# Designing a minibinder against Darcynin 1

How can a small helical protein grip a surface that is partly oily and partly polar? This site on Darcynin 1, from Bacteroidota, places hydrophobic side chains beside charged residues and the backbone of a β-strand, and any polar group buried there needs a partner to replace the water it loses.

Target sequence: MKHTILILLNATKHWLELSRERRKQFFELEFIPIAAKFSDTINIRMFDSEAFHAKHSDFLLLEVRDLKDYYYFIEHLRDSKIYTIPYFEINDIVVGLENGFQAFEHDMK

Starting binder, 67 residues: GESLAERRVRQLREEAEQLEAQARRMRKAAEDGDVDMASYSPLIQTINKAGNLRVQARRLAEEIEAQ

The two are predicted to dock like this:
Amino acid sequence: MKHTILILLNATKHWLELSRERRKQFFELEFIPIAAKFSDTINIRMFDSEAFHAKHSDFLLLEVRDLKDYYYFIEHLRDSKIYTIPYFEINDIVVGLENGFQAFEHDMK
Amino acid sequence: GESLAERRVRQLREEAEQLEAQARRMRKAAEDGDVDMASYSPLIQTINKAGNLRVQARRLAEEIEAQ
Repeated sequence: MKHTILILLNATKHWLELSRERRKQFFELEFIPIAAKFSDTINIRMFDSEAFHAKHSDFLLLEVRDLKDYYYFIEHLRDSKIYTIPYFEINDIVVGLENGFQAFEHDMK
Repeated sequence: GESLAERRVRQLREEAEQLEAQARRMRKAAEDGDVDMASYSPLIQTINKAGNLRVQARRLAEEIEAQ
């Protein structure tokens, strides 16, 4: 059963002041390697939301097969400039199970 | 000869290699637009698709060896 995880982000002034090239370097040198490390167990979609929401500039939507891998993914993000500068603030994390009630009813048979 | 199952493993690995090559091309593409989370999402999804195919290939290969 997969967990769906929503990570709500707000870009900080440090991110907004970066040049295009420095933003590209962050993705190429830090974010992509982290995402690739978990590419077989975590699926990531990333969205621009600043036009629709005052507090969240972006969000990540993860599909995670194993919460241990999610925990390690987050530890890698904590070691990256997302968190250490920081380039983004994590405003909230929402965890859900798609069709969780249906799966519960199946297991109670 | 190659069995049908062995052919399936090879096909999954070939498709994963094609997606990995596509991801490398996407990384080298000109960055004339915005550089943000949303602009990198297609690249990350391509990497994820390749990873998922490699998991499928590994599982099937393990099933073949268990026979």

The binder meets the target with two helices and the loop between them. Each mutant is made from, and compared with, the working design, the best one so far. All structures here, and all gains, losses and ties, are computed rather than measured.

1. What does histidine in place of Met37, early in the binder's second helix, do? Predicted affinity decreases sharply. Methionine lies against target Phe27, Met46, Asp58 and Phe88, whereas the mutant has no reliable placement. A polar ring probably suits this largely oily pocket poorly.

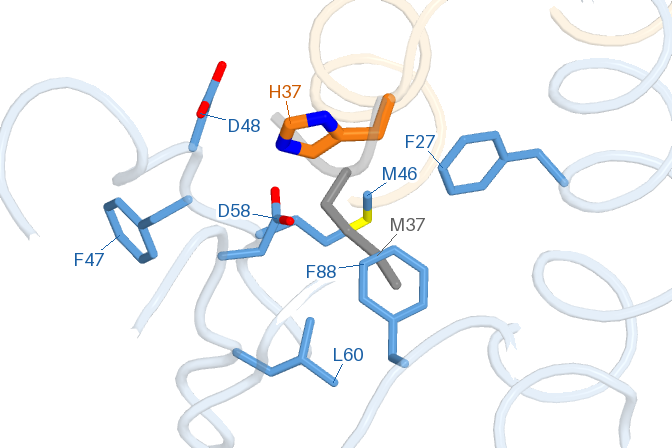
Histidine (orange) in place of Met37 (gray), with target residues in blue, including Phe27, Met46, Asp58 and Phe88. Throughout, dashed lines are the polar contacts of just the one model drawn; the description keeps to bonds found in a majority of the models.

2. What about threonine in place of Ile47, midway along that helix? The modelled interface deteriorates. Isoleucine rests on Ala36 of a target helix, and the smaller, more polar threonine finds no lasting contact. Binder Asn48 also loses its hydrogen bond to the target's Ile42 backbone, a cost that new contacts with target Ser39 apparently fail to offset.

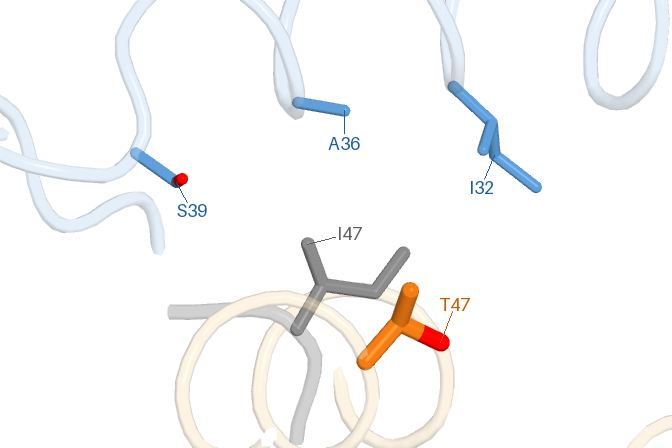
Threonine in place of Ile47, with target Ile32, Ala36 and Ser39.

3. How does the binder fare with tyrosine in place of Gly33, in its loop? This mutation is predicted to diminish binding greatly. The glycine backbone hydrogen-bonds to target Arg20, and with tyrosine the complex cannot be modelled confidently. The loop may need glycine's backbone freedom or lack room for a side chain.

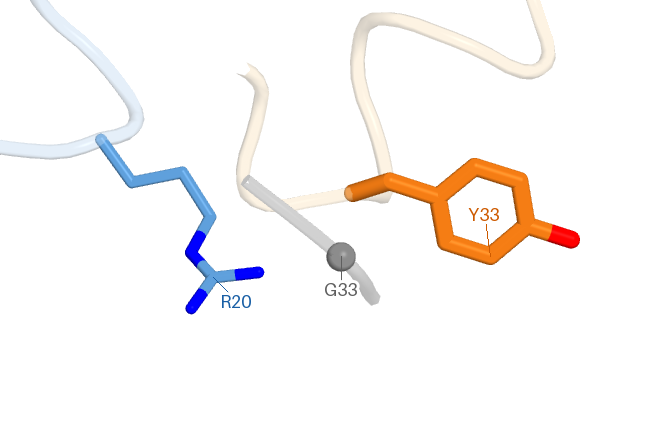
Tyrosine in place of Gly33, overlaid on the earlier pose, with target Arg20.

4. What follows from phenylalanine in place of Met37? Predicted affinity increases, and this mutant becomes the working design. The ring keeps methionine's partners and also reaches target Leu9, Phe31 and Leu60, suggesting that it fills the hydrophobic pocket more completely. Elsewhere, binder Asn48 gains a hydrogen bond to the target's Ser39 backbone, while binder Asp32 loses one to target Arg20.

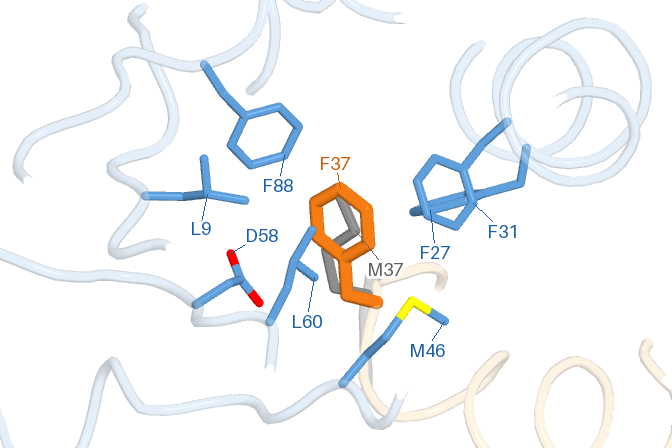
Phenylalanine in place of Met37, with target Leu9, Phe27, Phe31, Met46, Asp58, Leu60 and Phe88.

5. What is the effect of proline in place of Val35, in the binder's loop? The modelled interface deteriorates badly. Valine nestles against target Arg20, Arg23, Lys24 and Phe27, but the mutant yields no trustworthy pose. Proline restricts the backbone and removes its amide hydrogen, which this version of the loop may not accommodate.

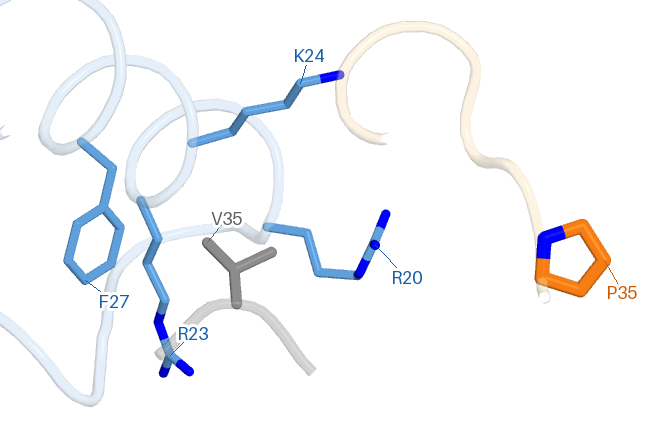
Proline in place of Val35, overlaid on the earlier pose, with target Arg20, Arg23, Lys24 and Phe27.

6. How does phenylalanine in place of Tyr40, on the binder's second helix, compare? Predicted affinity decreases steeply. Tyrosine touches target Phe27 and Ile32 and, in the working design, hydrogen-bonds to Glu28. Phenylalanine, lacking the hydroxyl, retains only Phe27. Binder Glu31 also loses its links to target Arg20 and Lys24, so the effect seems to spread beyond one residue.

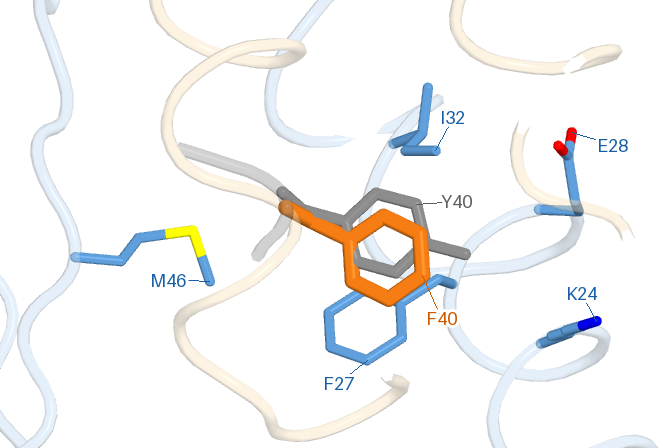
Phenylalanine in place of Tyr40, with target Lys24, Phe27, Glu28, Ile32 and Met46.

7. And valine in place of Tyr40? It is predicted to diminish binding greatly. Valine keeps target Phe27 and Ile32 and adds Met46, but cannot hydrogen-bond to Glu28, and binder Glu31 loses its backbone bond to target Arg20. Hydrophobic contact alone appears not to replace tyrosine's combination of ring and hydroxyl.

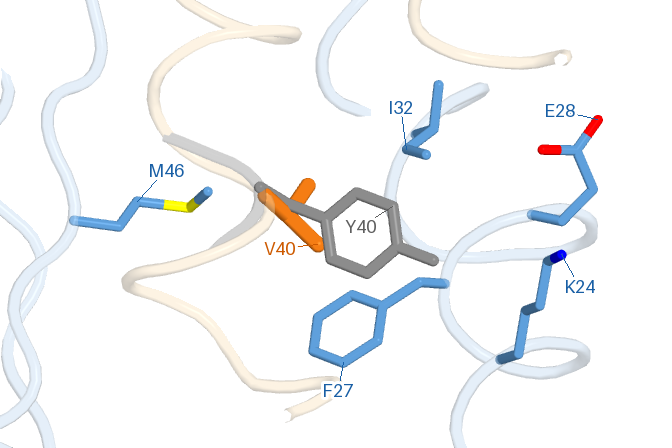
Valine in place of Tyr40, with target Lys24, Phe27, Glu28, Ile32 and Met46.

8. What happens with aspartate in place of Gly51, farther along the binder's second helix? The modelled interface deteriorates. Glycine grazes target Ser39 and Asp40, while aspartate only brushes Ala36 and Ser39. Binder Leu43 and Ile44 lose contact with target Ile32 and Ala35, respectively, and binder Glu31 loses its salt bridge to target Lys24. An unpaired negative charge near target Asp40 may nudge the helix aside.

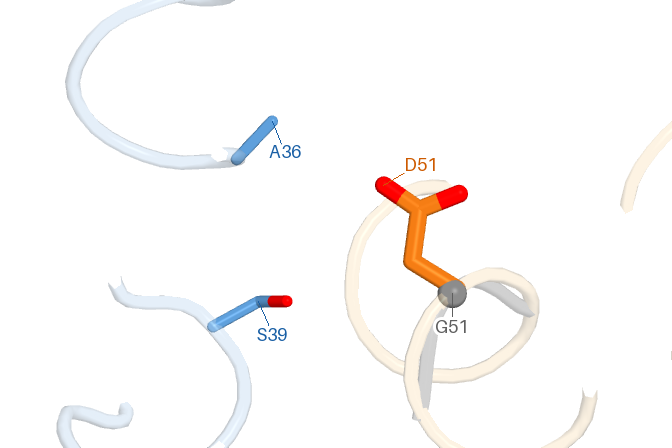
Aspartate in place of Gly51, with the old binder overlaid on the new pose and target Ala36 and Ser39.

9. What comes of alanine in place of Gly33? Predicted affinity decreases drastically. No dependable pose remains to show the backbone bond to target Arg20. Since a methyl group is enough to cause this, the loop probably requires a backbone shape, or a very close approach, that glycine allows.

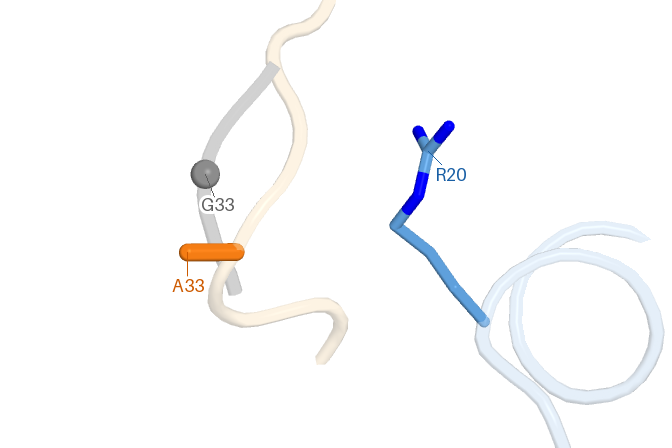
Alanine in place of Gly33, with target Arg20.

10. How does lysine in place of Phe37 perform? Binding is predicted to diminish severely. The ring's packing against target Leu9, Phe27, Phe31 and their neighbors gives way to an uncertain pose. Burying a charge among these side chains is probably costly, even with target Asp58 nearby.

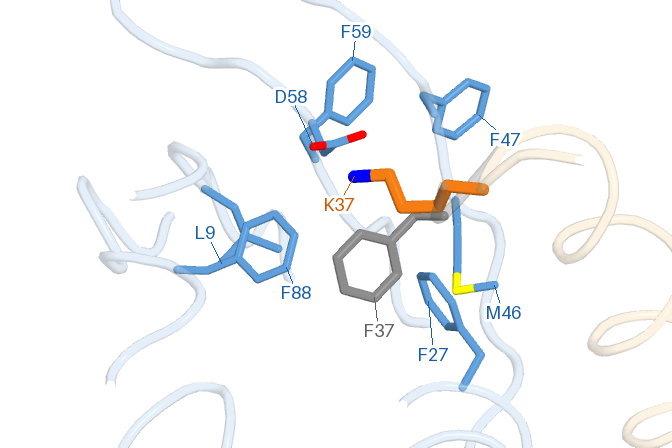
Lysine in place of Phe37, overlaid on the earlier pose, with target residues including Leu9, Phe27, Met46, Asp58 and Phe88.

11. What does glutamine in place of Asn48, on the binder's second helix, bring? The modelled interface improves, and the mutation is carried forward. Both amides hydrogen-bond to the backbone of target Ile42 and Ile44. Glutamine trades the Ser39 backbone bond for one to Ala35, and packs against Ala35 and Ser39 instead of Asn43. Its extra length seems to help it bridge the target's helix and strand. Binder Gln45 also gains hydrogen bonds to target Asn43 and the Ile44 backbone, although binder Asn52 loses its bond to Asn43.

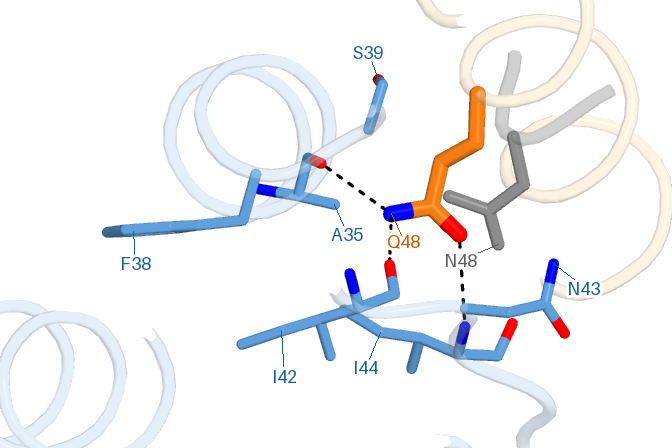
Glutamine in place of Asn48, with target Ala35, Phe38, Ser39, Ile42, Asn43 and Ile44.

12. What about glycine in place of Ala38, early in the same helix? Predicted affinity is essentially unchanged, and the working design keeps alanine. The methyl group's packing on target Phe47 and Asp48 is exchanged for a backbone hydrogen bond to Asp48, and the two may roughly balance.

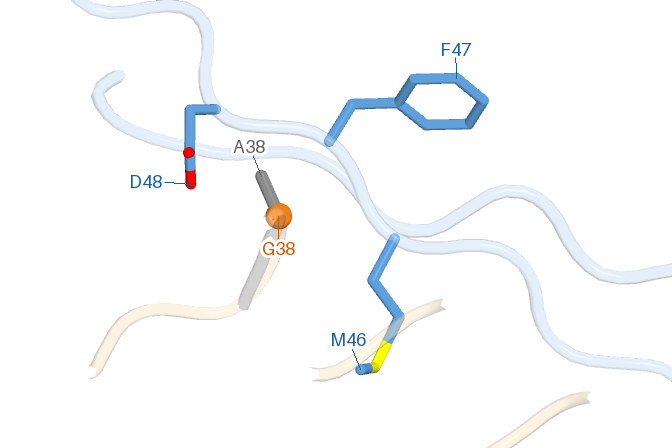
Glycine in place of Ala38, with target Met46, Phe47 and Asp48.

13. What results from proline in place of Leu4, at the start of the binder's first helix? The modelled interface holds about level, and leucine stays. Neither residue makes sustained contact with the target, and proline is often tolerated in a helix's first turn.

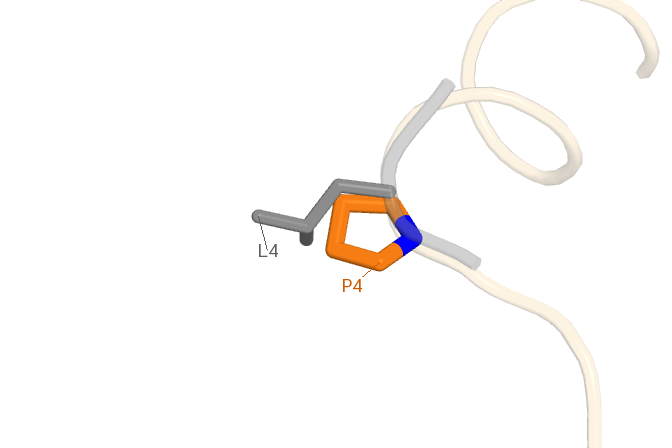
Proline in place of Leu4, with no target residue close enough to draw.

14. What happens with glutamate in place of Asp34 and proline in place of Val35 in the loop, plus valine in place of Ile44 and alanine in place of Asn52 in the second helix? Together they are predicted to boost binding, and all four enter the working design. Glu34 just reaches target Arg20, which aspartate did not steadily touch. Pro35 keeps target Arg20, Arg23 and Lys24 but gives up Phe27. Val44 retains target Met46 while losing Phe31, Ile32 and Ala35, and Ala52 drops the hydrogen bonds to the target's Ser39 and Asp40 backbone. These mostly reduced contacts do not explain the gain, and no single mutation can be credited. Proline's very different showing in mutant 5 suggests that its effect depends on the surrounding sequence.

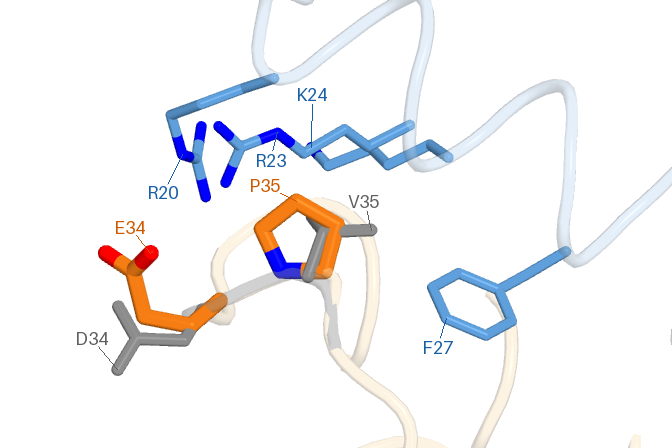
Proline in place of Val35 and glutamate in place of Asp34, with target Arg20, Arg23, Lys24 and Phe27.

15. How does phenylalanine in place of Tyr40 fare in this background? Predicted affinity decreases, though less than in mutant 6. The ring again keeps target Phe27 and loses Ile32, while binder Phe37, Ala38 and Val44 pick up contacts with target Trp15, Met46 and Phe31, respectively. Tyrosine shows no hydrogen bond to target Glu28 here, so that bond cannot be its whole advantage. It may also seat the ring better.

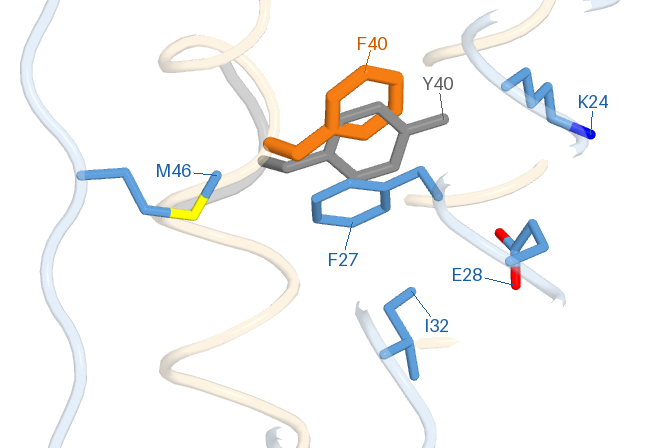
Phenylalanine in place of Tyr40 in the later design, with target Lys24, Phe27, Glu28, Ile32 and Met46.

16. What follows from phenylalanine in place of Glu31 in the first helix, with tyrosine in place of Phe37, valine in place of Leu43 and proline in place of Ala52 in the second? The modelled interface deteriorates severely, leaving no credible pose. Previously, Glu31 made a backbone bond to target Lys24, Phe37 filled the pocket, Leu43 touched target Ile32, and Ala52 skimmed target Ser39 and Asp40. A buried hydroxyl or a proline within the helix could be responsible, but the effects cannot be separated.

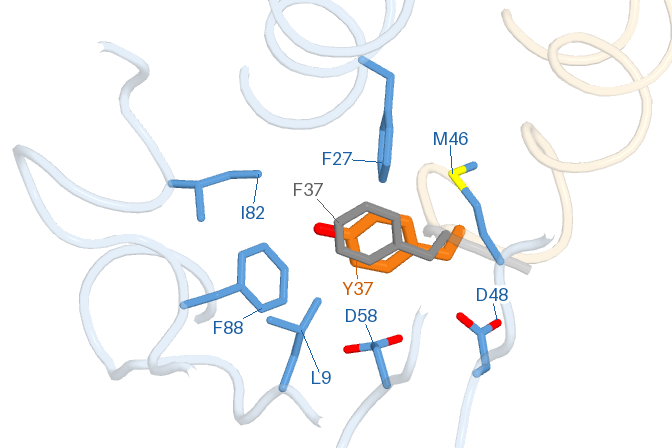
Tyrosine in place of Phe37, with target residues including Leu9, Phe27, Met46, Asp58 and Phe88.

17. What about tryptophan in place of Gly33 in the loop, with valine in place of Phe37, tyrosine in place of Gln48 and lysine in place of Val55 in the second helix? This set is predicted to diminish binding greatly, and the binder's placement becomes uncertain. It removes the glycine that bonds to target Arg20, the pocket-filling ring, the amide that grips the target backbone, and the valine resting on target Asp40. Earlier glycine replacements make tryptophan a suspect, though any of the four may contribute.

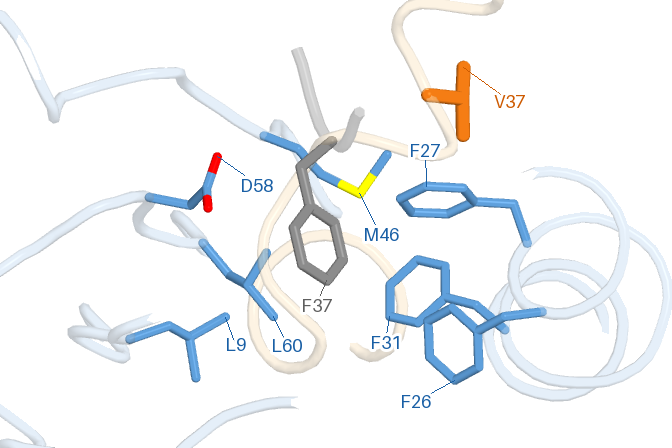
Valine in place of Phe37, overlaid on the earlier pose, with target residues including Leu9, Phe27, Phe31, Met46 and Leu60.

The best design overall is mutant 14, which differs from the start by Glu34, Pro35, Phe37, Val44, Gln48 and Ala52. Its interface is modelled with confidence, and its predicted affinity is far above that of the starting binder.

Final sequence: GESLAERRVRQLREEAEQLEAQARRMRKAAEDGEPDFASYSPLVQTIQKAGALRVQARRLAEEIEAQ

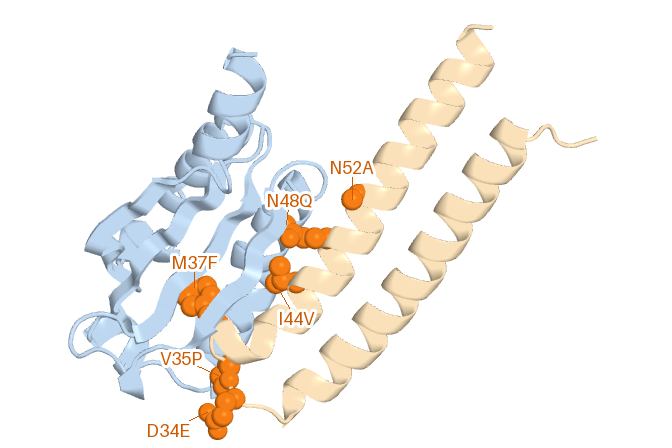
The whole final complex, with the target pale blue, the binder pale orange and the side chains that differ from the start as orange spheres.

What does this target want from a binder? The predictions favor phenylalanine at binder position 37, in the pocket lined by target Leu9, Phe27, Phe31, Met46, Leu60 and Phe88. They favor glycine at 33 beside target Arg20, tyrosine at 40 against target Phe27 and Ile32, and isoleucine over threonine at 47, by target Ala36. Along the target's strand they favor hydrogen bonding to the backbone, with glutamine at 48 accompanied by binder Ser41 and Gln45. Binder position 38 accepts alanine or glycine, and proline at 35 is supported only alongside its companion mutations. The predictions argue against histidine or lysine in the pocket, a side chain at 33, phenylalanine or valine at 40, and aspartate at 51.